Client: A loop tryptophan stands out in this site on Alteromonadales acylphosphatase. The target is: MKQLMVKVSGKVQGVWFRATTQRQARALGVTGYVRNLDDGSVEILAQGGDQPVQQLIDWAHQGSANAQVAEVLVSDYDGSDLYLDFEIDER

My starting antibody Fv is: VH: EVQLVESGGGLVQPGGSLRLSCAASGFTISKIPIHWVRQAPGKGLEWVASINLAEGFIYYADSVKGRFTISADTSKNTAYLQMNSLRAEDTAVYYCARADKSTPNYNPNFFAYWGQGTLVTVSS VL: DIQMTQSPSSLSASVGDRVTITCRASQSIGNDLAWYQQKPGKAPKLLIYSASSLYSGVPSRFSGSRSGTDFTLTISSLQPEDFATYYCQQGGDGPTPTTFGQGTKVEIK

The two are predicted to dock like this:
Amino acid sequence: MKQLMVKVSGKVQGVWFRATTQRQARALGVTGYVRNLDDGSVEILAQGGDQPVQQLIDWAHQGSANAQVAEVLVSDYDGSDLYLDFEIDER
Amino acid sequence: EVQLVESGGGLVQPGGSLRLSCAASGFTISKIPIHWVRQAPGKGLEWVASINLAEGFIYYADSVKGRFTISADTSKNTAYLQMNSLRAEDTAVYYCARADKSTPNYNPNFFAYWGQGTLVTVSS
Amino acid sequence: DIQMTQSPSSLSASVGDRVTITCRASQSIGNDLAWYQQKPGKAPKLLIYSASSLYSGVPSRFSGSRSGTDFTLTISSLQPEDFATYYCQQGGDGPTPTTFGQGTKVEIK
């Protein structure tokens, strides 16, 4: 089971990026969350099998139709939360 | 020239139904999200529903979920709001709106273009 | 949902006055805020988008700014055509519903 934090920067807020991420994650069986950050980037927690998680990260380089993704940064998830679905986190 | 024209408003009893139309010209509704925003008499603006045909998403305000259905007919370049189980608090002027895609840092929820509005009155 | 608290609810001013209207977001929204002008019986008109960007065709006496979750619309020298109700809006994007402030009515003194 792979658990990764992903930070997506560029023109990624206000372009339905979070909605599209949730749809992609659910179709892949990836759990976790997506949320907007104050610096204008989007944060993704991706939990699942190695291949589904990698496929979601690969998709994140393209993003939603009107997104302009500049960078996708991946790191290990150091927390203990385990998600049963893929959520949009409005915090 | 971008234009949005709402129609279908009128007087309806509580529990009744109406269908609003938003006829679009000067652009193709399959390429840009269309939104419904309402304003009760003497009150502020309230977002109601959005349809994003390009990405295949539909969203509703909590106050209308399960009662209202947003849809579109691309052959007529027209969006619709089907309103069922109407309540007195649904009384408002209903606007359709869209953003200006040519703006820097485009956000589809900043509404540059609005129709004239259509009045829905729900009263016994 | 993100609540937008707009103040004041109304104000009276004279032509030539500097007018300031504020909105506070209930949580961080970055620059995802717009300002609208609405006159009675008319649809709203977009003035400012992305907190501080002037929409095409809007007079330069209108400006917007942000400090944290506090947003300000300023009219530097009020004109007769500026007497209207003003709304702020946080943009959202589908899963986050877009929401408006309650409005500020600007009236002739």

Consultant: That is W16, which the heavy and light chains both touch. Numbering is sequential along each chain, and residues not marked heavy or light are the target's. These structures and outcomes are model predictions, so experiments might disagree. Each mutant is compared with the template, the best design so far.

Client: Heavy P33V swaps a residue without steady contact, and light P95D one resting on A19 and I88. The predicted consequence?

Consultant: Decline. No reliable pose emerges, and either swap could be responsible.

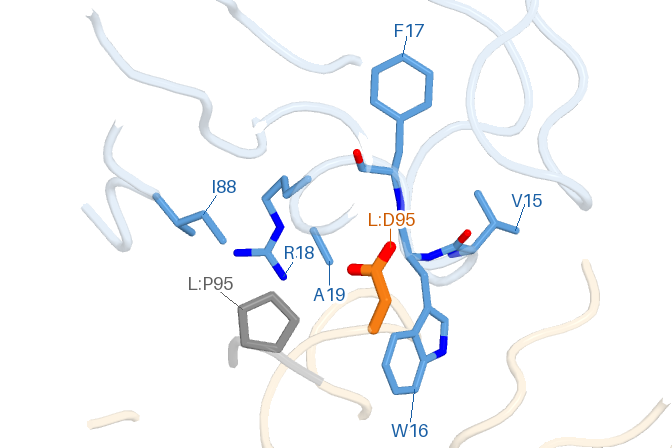
Light P95D in the earlier pose near A19 and I88, with the old side chain gray, the new orange and target residues blue. Each close-up shows one of several predicted models, with close polar atoms joined by dashes; the text counts only contacts that most of the models share.

Client: Heavy F57 covers W16, A19, T20 and R23; light D93 touches G14 and W16 and salt-bridges R18. How do heavy F57Y and light D93E affect the bound state?

Consultant: It is predicted to be greatly destabilised, with no settled pose. An added hydroxyl or a longer acid may not fit.

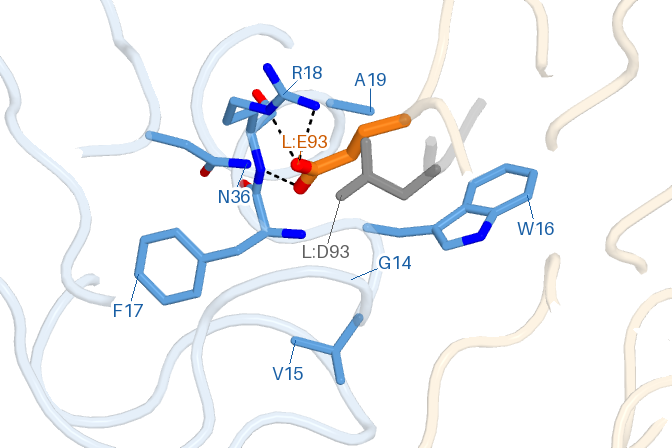
Light D93E near W16 and R18.

Client: Light T96 hydrogen-bonds to R18, partner of light D93. Do light D93V and T96H make a weaker binder?

Consultant: Yes, far weaker by prediction, with no dependable pose. Valine cannot offset the arginine's charge, which may matter.

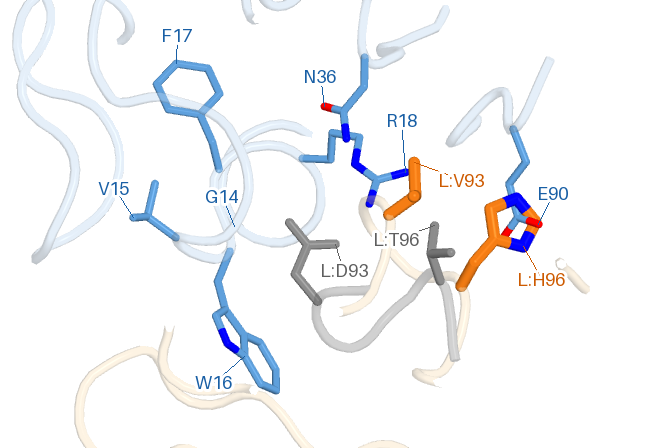
Light D93V and T96H in the earlier pose near R18.

Client: True or false: heavy F57Y, beside W16, with heavy K101L, which grazes N66, changes binding little.

Consultant: False; predicted binding deteriorates and the pose is uncertain. Tyrosine is suspect again, though not isolated.

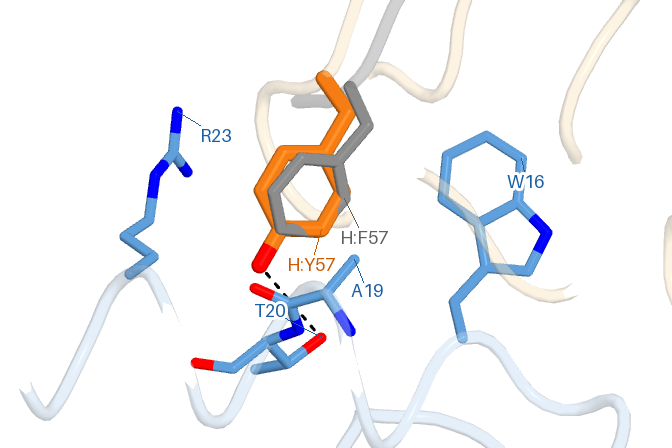
Heavy F57Y near W16, A19, T20 and R23.

Client: Heavy N52 rests on W16, heavy N107 brushes G14, and light D93 pairs with R18. A verdict on heavy N52G and N107L with light D93W?

Consultant: Decline, predicted to be steep. No pose is trustworthy; lost packing and a bulky ring replacing the acid could both contribute.

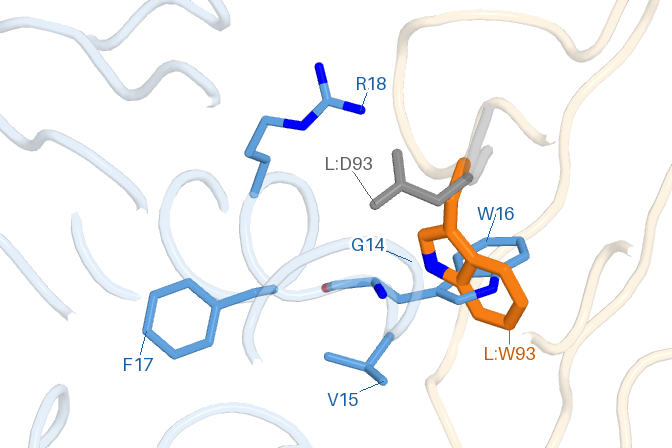
Light D93W in the earlier pose near W16 and R18.

Client: Heavy S50 skims W16, heavy Y106 contacts K11 and N66, and light S28 hydrogen-bonds to D38. What do heavy S50E and Y106W with light S28G do to the bound state?

Consultant: It is predicted to be about unaltered, so the template stays. Heavy W106 keeps both contacts, heavy E50 packs against W16, and light P95 reaches R18, perhaps offsetting the lost D38 bond.

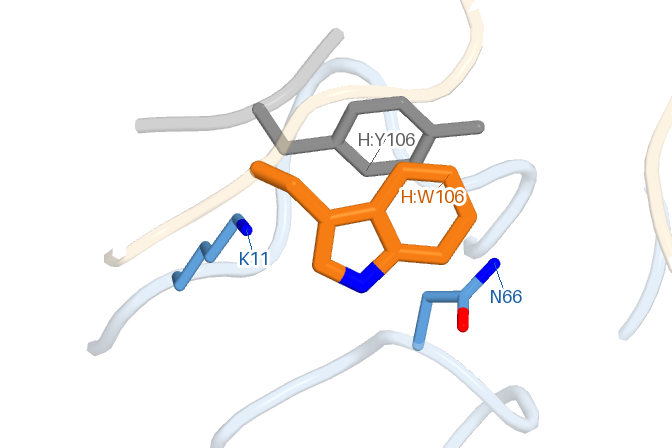
Heavy Y106W near K11 and N66.

Client: Would heavy F57Y by W16, heavy N105G at the edge of K11, and light T96I at the R18 hydrogen bond weaken binding?

Consultant: Yes, greatly, in the prediction, leaving no credible pose. Isoleucine cannot make that bond, but the tyrosine may also be responsible.

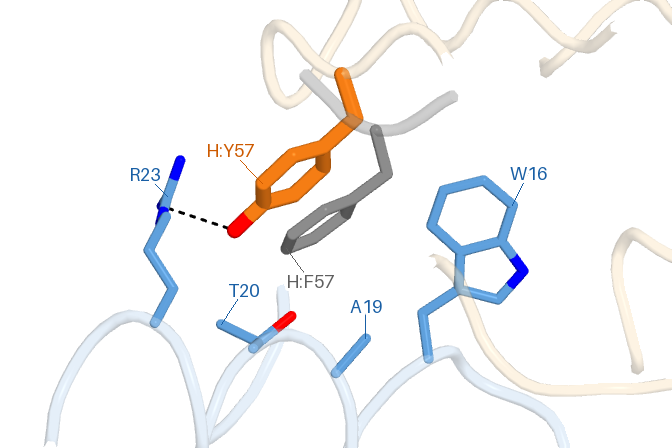
Heavy F57Y near W16 and R23.

Client: True or false: little changes with heavy N105W, beside K11, light P95L, on A19 and I88, and light T96A, bonded to R18.

Consultant: False; computed binding deteriorates sharply. With no reliable pose, crowding and a lost hydroxyl are only guesses.

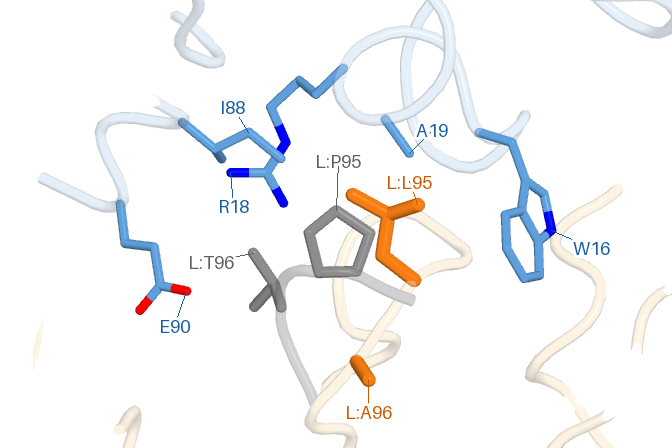
Light P95L and T96A near R18, A19 and I88.

Client: Heavy F57 spans W16, A19, T20 and R23, heavy Y106 contacts K11 and N66, and heavy P108 grazes G14 and W16. A verdict on heavy F57L, Y106F and P108D?

Consultant: Improvement, as predicted, making this the template. Heavy L57 keeps all but T20, and heavy F106 adds packing on K11 and V15. Heavy D108 rests on W16, hydrogen-bonds to N66 and pairs backbones with G14, plausibly because it has the backbone NH that proline lacks. Heavy K101 also bonds to N66, while the bonds from heavy E55 to T20 and light T96 to R18 go. No swap earns sole credit.

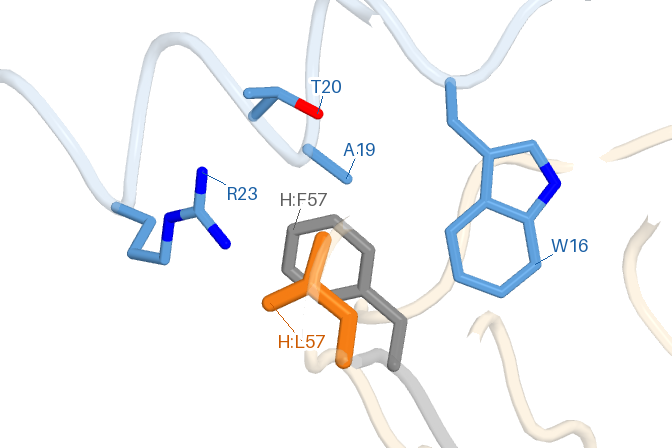
Heavy F57L near W16, A19, T20 and R23.

Client: Heavy K31 hardly reaches N66, and light D32 has no steady partner. How does the bound state take heavy K31T and light D32E?

Consultant: It is predicted to be stabilised, and both swaps enter the template. Heavy T31 only grazes N66, and light E32 only Q13. Light T96 regains its R18 bond, but the contacts explain little.

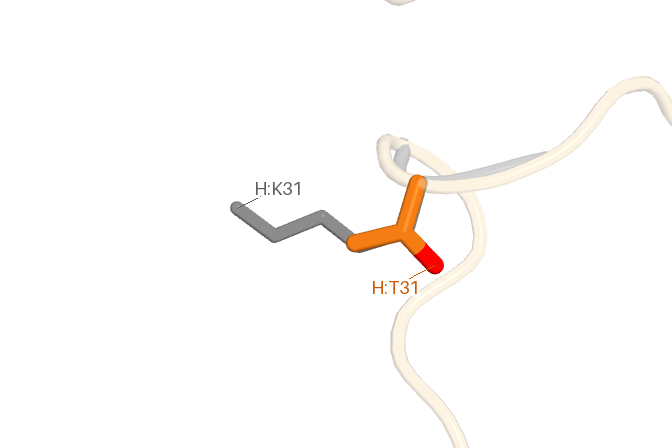
Heavy K31T, with no target residue close enough to draw.

Client: Heavy L57F, F106Y and D108P restore the original residues facing W16, V15 and G14 respectively. Is that a weaker binder?

Consultant: Yes, predicted to be much weaker. T20 contacts return and light E32 salt-bridges K11, but the heavy chain loses hydrogen bonds to G14, K11 and N66, along with V15 packing. That loop network seems to outweigh T20.

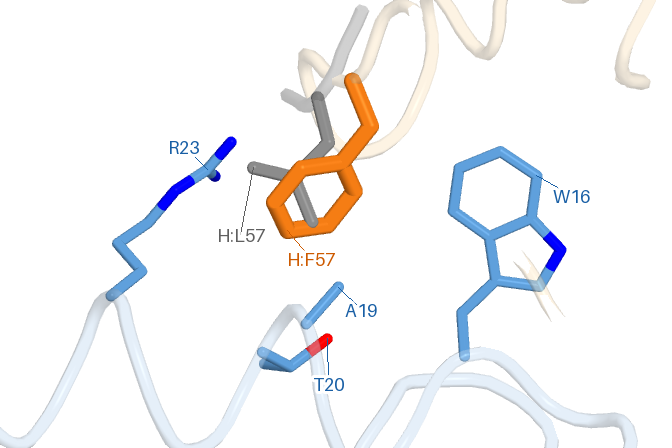
Heavy L57F near W16, A19, T20 and R23.

Client: Light Q27 bonds to the E90 backbone, and light P95 lies on A19 and I88. True or false: light Q27K and P95V change little.

Consultant: True, by prediction, so the template stays. Light K27 salt-bridges E90, while light V95 keeps only I88 and light T96 loses its R18 bond. These may cancel.

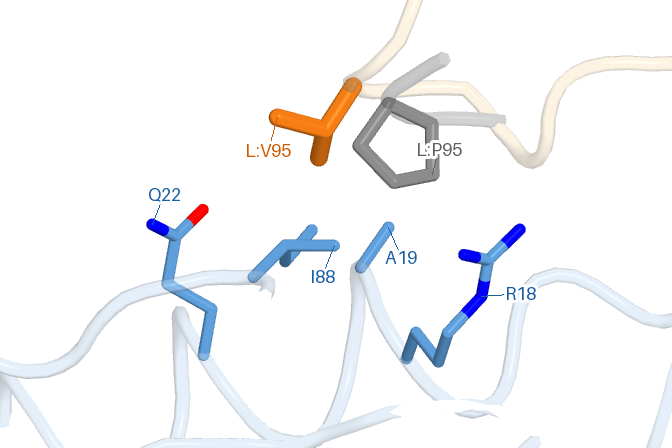
Light P95V near A19 and I88.

Client: Heavy E55 contacts R23, S64 and A65; light T96 bonds to R18 and E90. A verdict on heavy E55K and light T96R?

Consultant: Decline, computed as large, with no settled pose. Both put positive charge near a target arginine, which may repel it.

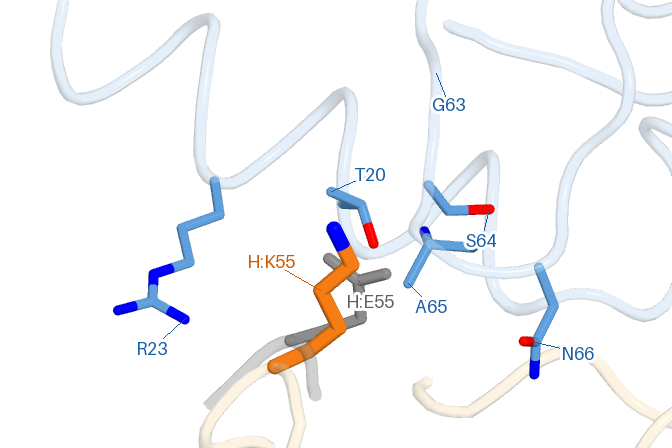
Heavy E55K near R23, S64 and A65.

Client: How does the bound state fare with heavy E55K, again by R23, and heavy L57I, on W16, A19 and R23?

Consultant: It is predicted to be strongly destabilised, without a dependable pose. The shared charge reversal is suspect, though isoleucine's branching could also hurt.

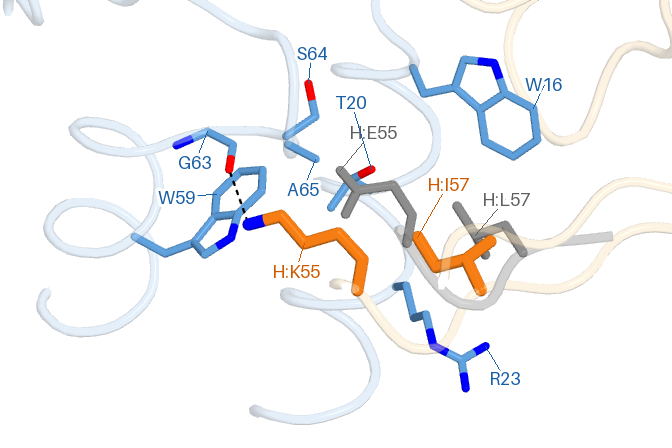
Heavy E55K and L57I near W16, R23 and A65.

Client: Heavy P33 now touches W16, heavy F106 covers K11, V15 and N66, and light D93 holds R18 and the V15 and W16 backbone. Do heavy P33L and F106I with light D93F weaken binding?

Consultant: Yes, severely, in the model, and no pose is reliable. Phenylalanine cannot replace the aspartate's polar bonds, one possible cause.

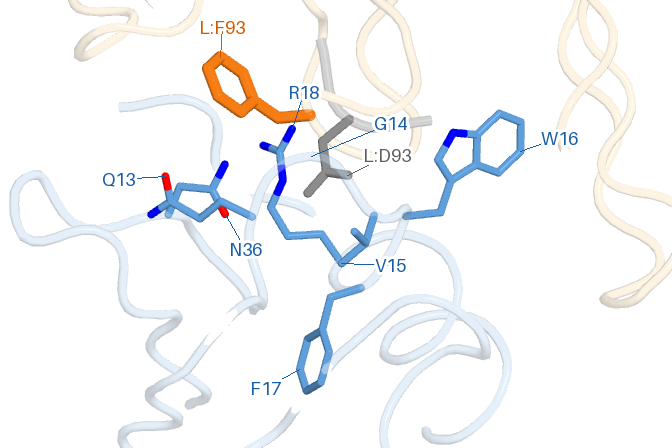
Light D93F in the earlier pose near V15, W16 and R18.

Client: Heavy A112 has no steady contact, light P95 lies on A19 and I88, and light T96 bonds to R18 and E90. True or false: heavy A112G with light P95D and T96K changes little.

Consultant: False; predicted binding improves, and all three are kept. Heavy G112 still lacks contact, light D95 barely reaches I88, light K96 packs against E90, and heavy N105 gains a K11 hydrogen bond. Lysine may suit the acidic E90, though no salt bridge appears. Light P95D was also in an earlier losing mutant, so context seems to matter.

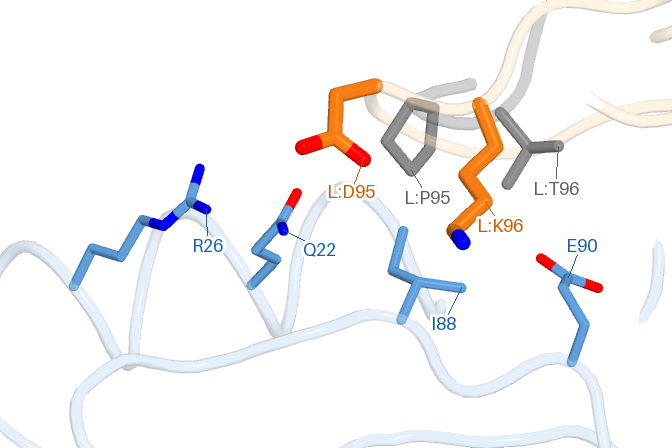
Light P95D and T96K near I88 and E90, with the old binder laid onto the new pose.

Client: Which design is best overall?

Consultant: That one, predicted to bind far better than the start, with moderate confidence in its interface: VH: EVQLVESGGGLVQPGGSLRLSCAASGFTISTIPIHWVRQAPGKGLEWVASINLAEGLIYYADSVKGRFTISADTSKNTAYLQMNSLRAEDTAVYYCARADKSTPNFNDNFFGYWGQGTLVTVSS VL: DIQMTQSPSSLSASVGDRVTITCRASQSIGNELAWYQQKPGKAPKLLIYSASSLYSGVPSRFSGSRSGTDFTLTISSLQPEDFATYYCQQGGDGDKPTTFGQGTKVEIK

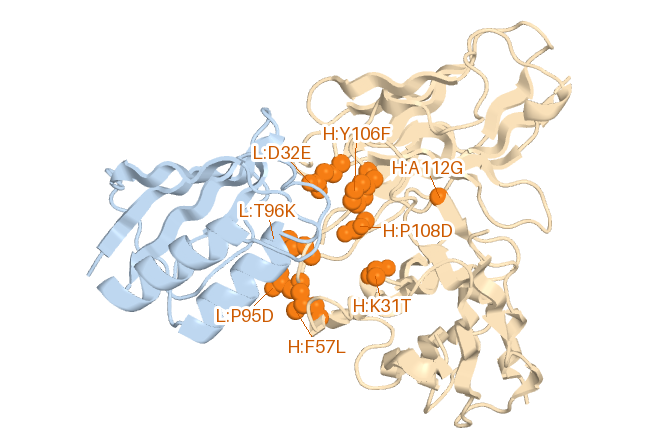
The final complex, target pale blue and binder pale orange, with side chains changed from the start as orange spheres.

Client: What does this target want?

Consultant: The predictions favor enclosing W16 with heavy P33, S50, N52, L57 and Y59. They favor an aromatic at heavy 106 by K11 and V15, with aspartate at heavy 108 and polar neighbours bonding to G14, N66 and K11. Acids suit the arginines: light D93 at R18, heavy E55 near R23. Light 95 and 96 can vary in some combinations.

They disfavor replacing light D93, even with glutamate, placing lysine at heavy 55 or tyrosine at heavy 57, and restoring the original heavy 57, 106 and 108 together. Every swap came with others, so each single preference remains an inference.